Nanobody design against an acyl-CoA thioesterase

The target is an acyl-CoA thioesterase from an Actinomycetes bacterium, possibly a single domain of it: MAFRQLHRVRYVECDMQGVMHNSQYLAVIDDAVDVWTHPVLEQCIASGWDFMVKRADIVWHGPARHADVLQLELDVRRWGTSSFEVGVEAIVLADGLRCVSATVTYVGVDLENRRAAAVPGFVRAHLS

The starting nanobody, numbered sequentially like the target, is: QVQLVESGGGLVQAGGSLRLSCAASGSIIFGGHPGWYRQAPGKQRELVAAIPSRGGSLYADSVKGRFTISRDNAKNTVYLQMNSLKPGDTAVYYCNLLRVEFDDLKFYWGQGTQVTVSS

This is the structural model for those sequences.
Amino acid sequence: MAFRQLHRVRYVECDMQGVMHNSQYLAVIDDAVDVWTHPVLEQCIASGWDFMVKRADIVWHGPARHADVLQLELDVRRWGTSSFEVGVEAIVLADGLRCVSATVTYVGVDLENRRAAAVPGFVRAHLS
Amino acid sequence: QVQLVESGGGLVQAGGSLRLSCAASGSIIFGGHPGWYRQAPGKQRELVAAIPSRGGSLYADSVKGRFTISRDNAKNTVYLQMNSLKPGDTAVYYCNLLRVEFDDLKFYWGQGTQVTVSS
Repeated sequence: MAFRQLHRVRYVECDMQGVMHNSQYLAVIDDAVDVWTHPVLEQCIASGWDFMVKRADIVWHGPARHADVLQLELDVRRWGTSSFEVGVEAIVLADGLRCVSATVTYVGVDLENRRAAAVPGFVRAHLS
Repeated sequence: QVQLVESGGGLVQAGGSLRLSCAASGSIIFGGHPGWYRQAPGKQRELVAAIPSRGGSLYADSVKGRFTISRDNAKNTVYLQMNSLKPGDTAVYYCNLLRVEFDDLKFYWGQGTQVTVSS
């Protein structure tokens, strides 16, 4: 099941025309992933496993404006050996207008051995 | 190019404290994830502390409660506060920065700073 989050577009996130800055979508997406992964964060830390953004591909389909509510849906689209790809779909809730679609690729790392590492089973189970 | 310079090592009596610093120079350092590692004579290098990407802190069991890792992003500096030092903490301490560069994981290392804890 996909992870869902709502985000109200804030004044500080917008340009002078009241349109959400393109760069702010990355911050909103990062926050959604943070919220989604938070329940397993302590276990990740205890196991010495971490993950980092490797790549982000974003398509802006239409604007969001101050006070719009974005509905974000996140799911894992692909599992690699030591990576995973999160698909993101963002719409303006009130009118269903498509806003952003994105793919963010994360790479796992074993901090003890300083190498790329497979996604732990407990993380994979949580994000599935 | 990222370069890491450790400082703050030295000789200290058991029960004492030291604060290690690791200054990053060269290119801007804001996406890296720092850690401290140590290597005692005849032993393999081990993780001491790290700041994972999503926050929190990771500590080796042998130092938990005594050591604290922190960072000051404005100064591009990472610290290791070491309290209640024991002779077993004697080692060369290395600062490390983990980044993703050119589609790959990259670890940058300092030259190390010696910490010696006497009885």

All structures and binding outcomes described here are computed predictions, not measurements.

Arg54Tyr, in the binder's CDR2, ranks far worse than the starting design. The arginine forms a salt bridge with target Asp30 and lies against Phe51, whereas the tyrosine variant cannot be docked reliably. A rigid ring may not fit where a flexible chain does, though without a dependable structure the cause is uncertain. The starting design remains the baseline.

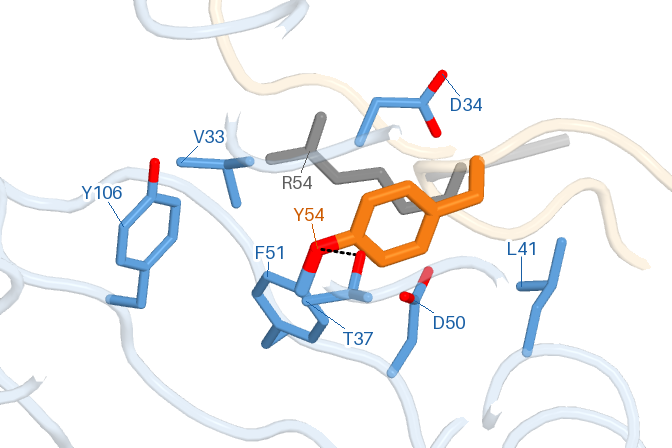
Binder Arg54Tyr near target Asp34, Leu41, Asp50 and Phe51, with the old side chain gray, the new one orange and target residues blue. The close-ups each come from a single predicted structure, whose polar contacts are dashed; only those that persist from model to model count as bonds in the text.

His33Ala, in CDR1, comes out ahead in the prediction. The histidine rests on target Met52, while alanine only grazes Asp50, Met52 and Leu111. Nearby, binder Pro52 gains contact with target Leu111, and binder Ser53 with target Met52. Removing the ring probably lets CDR2 settle more closely. This variant becomes the baseline.

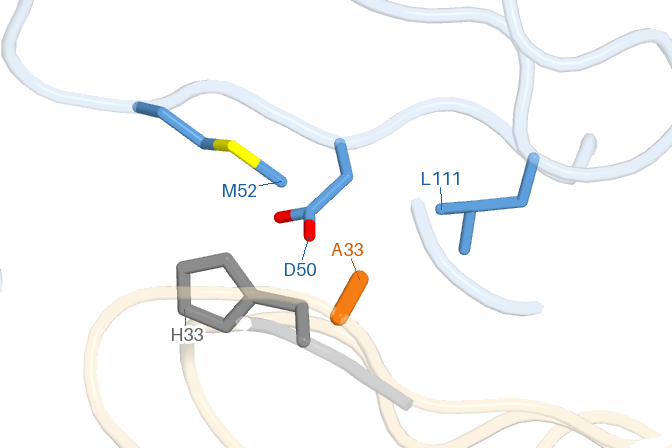
Binder His33Ala with target Asp50, Met52 and Leu111.

Leu58Lys, in CDR2, leaves predicted binding essentially unchanged. Leucine sits against target Leu111. Lysine instead lies along Ile45 and Gly48, hydrogen bonds to the Ala46 backbone and pairs with Glu112, while binder Ser53 loses touch with target Met52. The gains and losses may cancel, and the baseline keeps leucine.

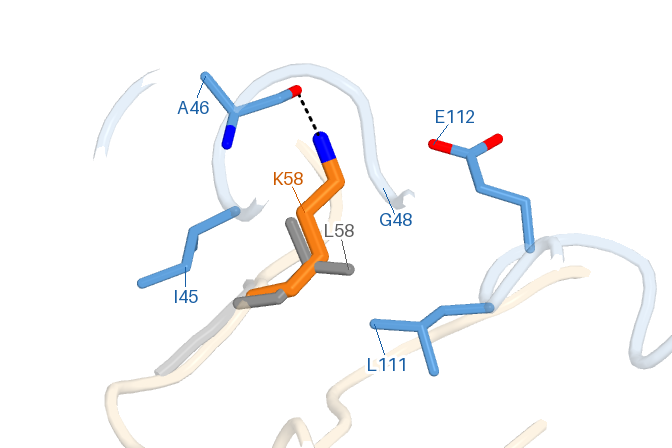
Binder Leu58Lys with target Ile45, Ala46, Gly48, Leu111 and Glu112.

Gly35Asp, in CDR1, is a much poorer predicted binder and is dropped. Glycine makes no consistent contact with the target, and aspartate yields no trustworthy complex, so contacts offer no explanation. There may be no room for a charged side chain close to hydrophobic target Leu111.

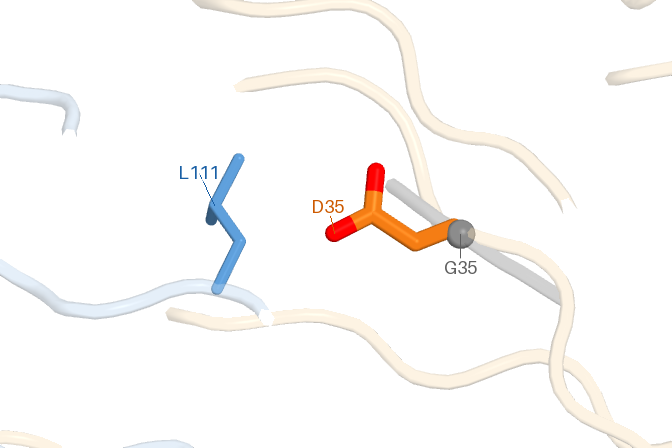
Binder Gly35Asp near target Leu111.

Leu105Ala, in CDR3, is expected to reduce affinity. Leucine covers target Val109 and Ala116, but alanine has no lasting contact. This small nonpolar patch seems to need a side chain long enough to reach it, and leucine stays.

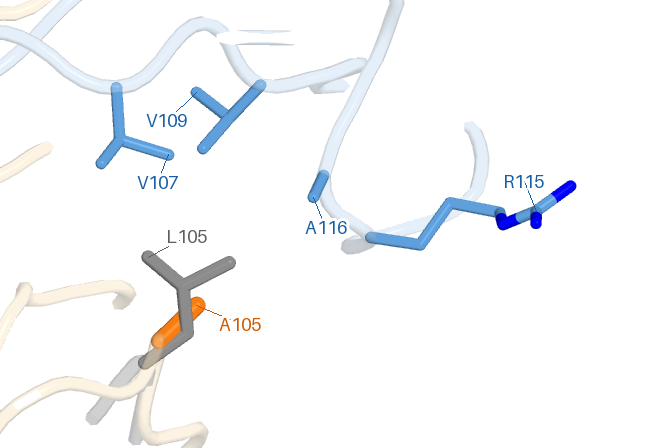
Binder Leu105Ala with target Val107, Val109, Arg115 and Ala116.

Leu58Met ranks level with the baseline and is not adopted. Methionine preserves the leucine's contact with target Leu111 and extends to Gly48. One flexible hydrophobic side chain apparently serves about as well as another here.

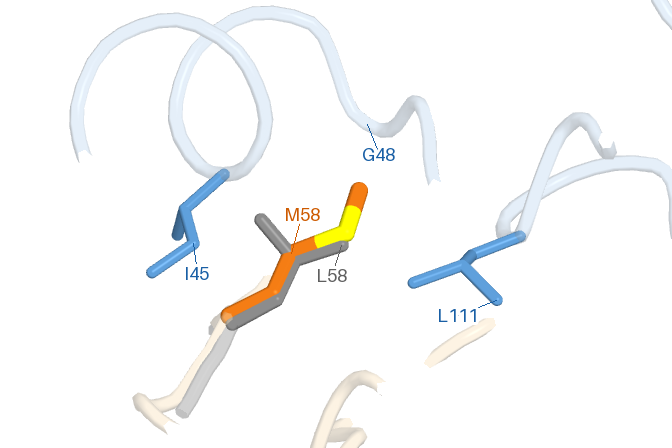
Binder Leu58Met with target Ile45, Gly48 and Leu111.

With Leu58Lys/Phe107Asp, predicted binding is improved. In CDR3, the phenylalanine lying against target Arg114 gives way to an aspartate that forms a salt bridge with it. Lys58 again trades target Leu111 for Ile45, Gly48 and the Ala46 backbone, and binder Pro52 gains contact with target Asp50. Since Leu58Lys alone is neutral on the same baseline, the new charge pair is the likely source of the gain, although Phe107Asp is not tested separately. Both mutations enter the baseline.

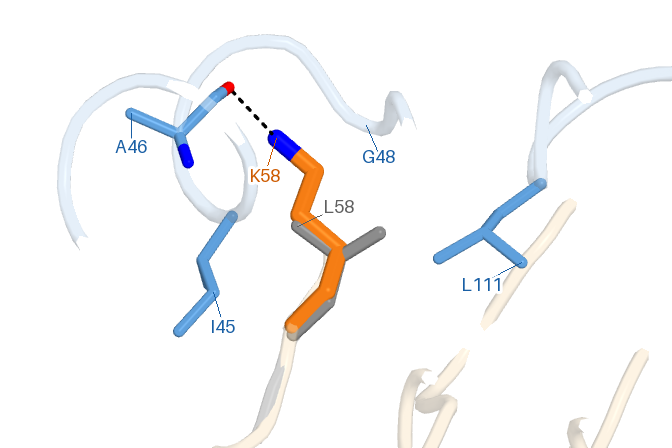
The Leu58Lys mutation of the binder's Leu58Lys/Phe107Asp variant, with target Ile45, Ala46, Gly48 and Leu111.

Asp103Gly, in CDR3, ranks better and is carried forward. The aspartate rests against target Lys54 without forming a salt bridge, despite their opposite charges. Glycine hydrogen bonds to that lysine through its backbone. Its extra flexibility plausibly lets the loop turn into a position that suits this bond.

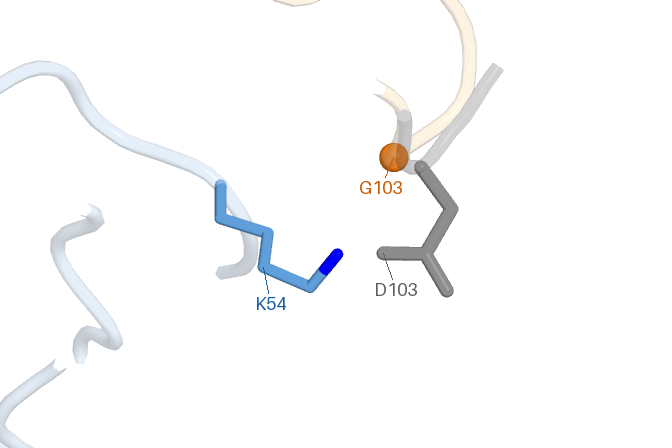
Binder Asp103Gly with target Lys54.

Lys58Phe makes little difference to predicted binding, so lysine stays. The ring keeps the contacts with target Ile45 and Gly48 but cannot hydrogen bond to Ala46. Elsewhere, binder Leu47 gains contact with target Leu111 and a backbone hydrogen bond to Glu112, and binder Arg54 gains a backbone bond to target Asp50. Binder Asn96 no longer packs against target Arg114. Position 58 appears to accept quite different chemistries.

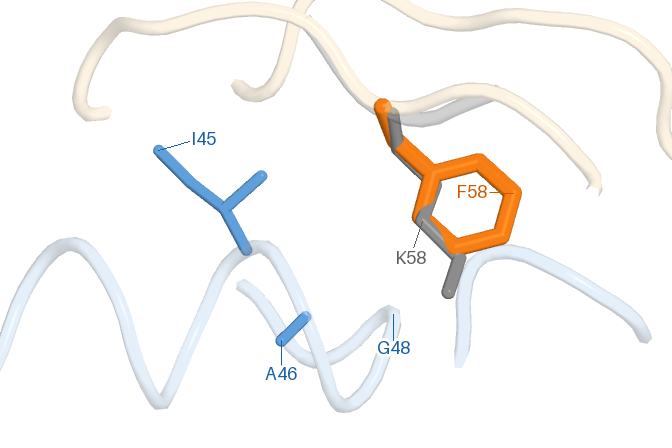
Binder Lys58Phe with target Ile45, Ala46 and Gly48.

Gly32Gln/Val100Ala comes out far behind in the prediction and is discarded. In CDR1, glutamine only brushes target Met52, as glycine does. In CDR3, alanine gives up the valine's packing against Met52 and scarcely reaches target Val53. Binder Ser53, Lys58 and Leu105 lose contacts with target Met52, Gly48 and Arg115, respectively, and new contacts elsewhere evidently do not compensate. Uncovering Met52 or stiffening CDR1 could be responsible, but the two mutations cannot be separated.

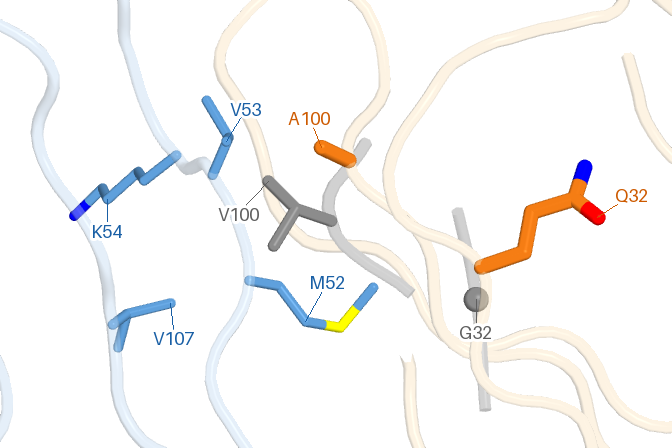
Binder Gly32Gln/Val100Ala with target Met52, Val53, Lys54 and Val107.

Ser53Gly, in CDR2, is a poorer predicted binder. Serine hydrogen bonds to target Asp50 through both backbone and side chain, bonds to the Phe51 backbone and touches Met52. Glycine retains only the backbone bond to Asp50, and binder Arg54 loses a salt bridge to target Asp34. The hydroxyl probably anchors the loop along this target strand, and the baseline keeps it.

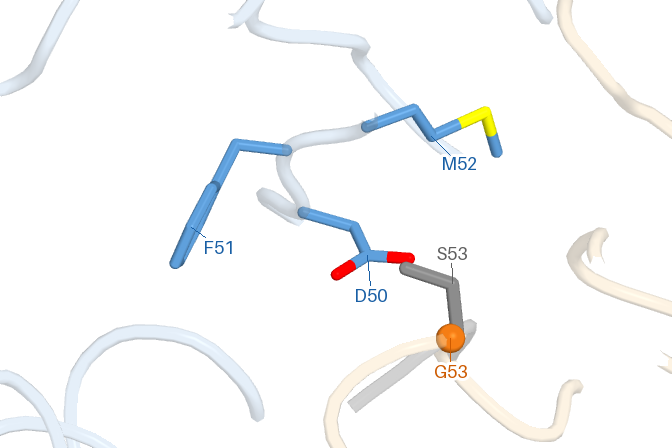
Binder Ser53Gly with target Asp50, Phe51 and Met52.

Val100Met ranks about the same as the baseline. Like valine, methionine lies against target Met52, and it also reaches target Lys54 and Val107, while binder Leu47 gains a backbone hydrogen bond to target Glu112. The extra reach brings no clear benefit, suggesting that covering Met52 is sufficient. Valine is retained.

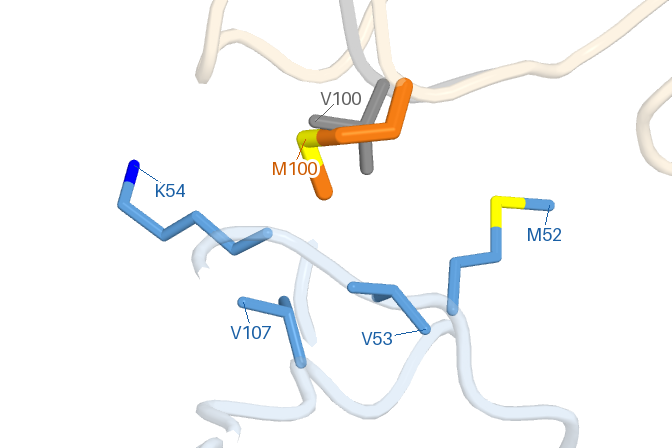
Binder Val100Met with target Met52, Val53, Lys54 and Val107.

Predicted binding is reduced by Ala33Gln, which is not kept. Glutamine preserves the backbone hydrogen bond that alanine makes to target Arg114 in this baseline, and adds side-chain bonds to Asp50 and Arg114. However, CDR2's contacts shift: binder Pro52 trades target Leu111 for Ile45, binder Ser53 leaves target Met52, and binder Lys58 trades target Gly48 for Leu111. Those Pro52 and Ser53 losses reverse the gains from His33Ala, suggesting that a larger residue here disturbs the fit more than its hydrogen bonds can repay.

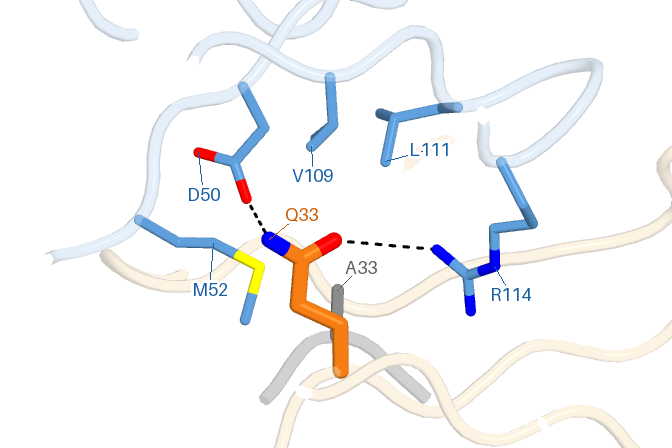
Binder Ala33Gln with target Asp50, Met52, Leu111 and Arg114.

Ser57Ala, in CDR2, has no appreciable effect on predicted binding. Both residues make only glancing contact with target Ile45, so the hydroxyl seems to contribute little. The baseline stands.

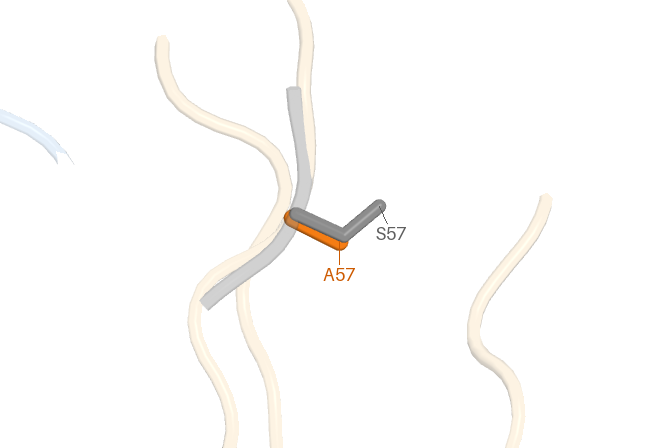
Binder Ser57Ala, with no target residue close enough to be drawn.

Leu98Ala, in CDR3, ranks worse. Leucine spans target Met52, Val109 and Arg114, while alanine reaches only Arg114, and binder Trp109 loses contact with that arginine too. Binder Pro34, Leu47 and Lys58 pick up contacts, but these probably cannot offset a gap over the hydrophobic surface. Leucine remains in the baseline.

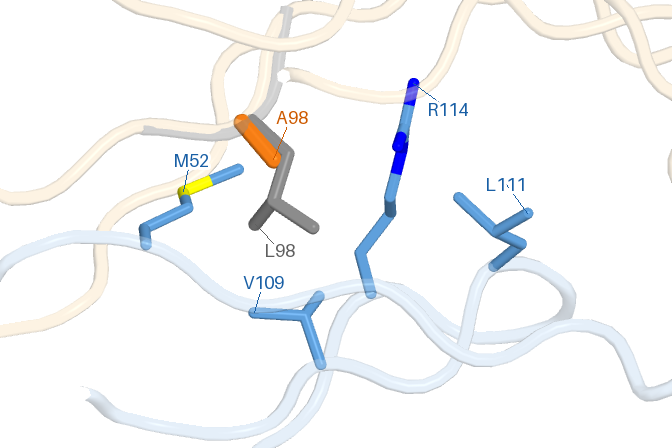
Binder Leu98Ala with target Met52, Val109, Leu111 and Arg114.

Arg54Ile comes out even with the baseline and is not adopted. Here arginine forms salt bridges with target Asp30 and Asp34 and touches Phe51. Isoleucine instead nestles among target Leu41, Cys44, Ile45, Asp50 and Phe51, with a backbone hydrogen bond to Asp50. Binder Leu47 and Pro52 gain contacts, while binder Gly103 loses its bond to target Lys54. Hydrophobic packing can apparently replace the salt bridges, so lost charge alone is unlikely to explain the Arg54Tyr result, although the baselines differ.

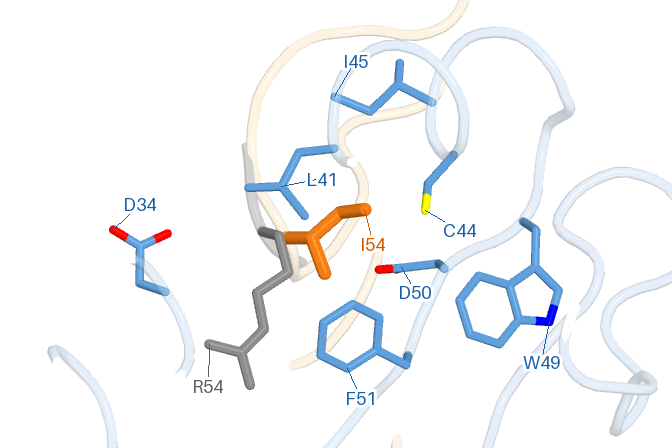
Binder Arg54Ile with target Asp34, Leu41, Cys44, Ile45, Asp50 and Phe51.

The best design overall carries His33Ala/Leu58Lys/Asp103Gly/Phe107Asp. It ranks far better than the start, and its interface is predicted with confidence. Its sequence is: QVQLVESGGGLVQAGGSLRLSCAASGSIIFGGAPGWYRQAPGKQRELVAAIPSRGGSKYADSVKGRFTISRDNAKNTVYLQMNSLKPGDTAVYYCNLLRVEFGDLKDYWGQGTQVTVSS

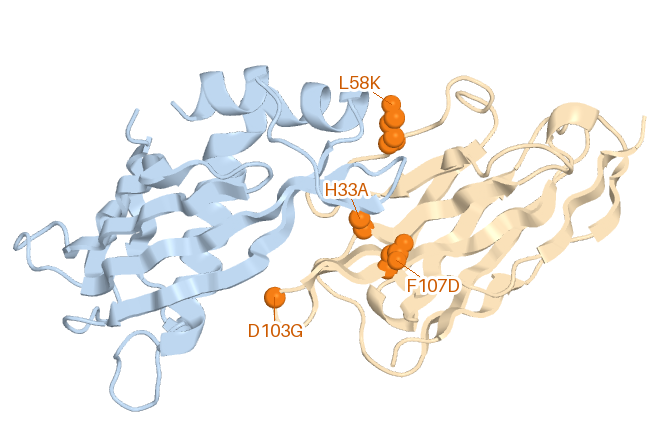
The final complex, with the target pale blue, the binder pale orange and the side chains that differ from the start shown as orange spheres.

Against this target, the predictions favor hydrophobic cover over its Met52, Val109 and Ala116, supplied by binder Leu98, Leu105 and valine or methionine at position 100. They favor a serine at binder position 53 to hydrogen bond with target Asp50 and Phe51, and a glycine at 103 whose backbone meets target Lys54. Target Arg114 appears best served by an acidic partner at binder position 107, alongside contacts from binder Ala33, Tyr37, Asn96, Leu98 and Trp109. Binder position 54 can use either arginine for the target's aspartates or isoleucine for the neighboring nonpolar surface, while positions 57 and 58 tolerate the substitutions tried.

In the binder, the predictions argue against residues larger than alanine at 33, aspartate at 35, tyrosine at 54, removal of the Ser53 side chain, shortening Leu98 or Leu105, and the Gly32Gln/Val100Ala combination. They favor a close fit of the loops over simply adding contacts.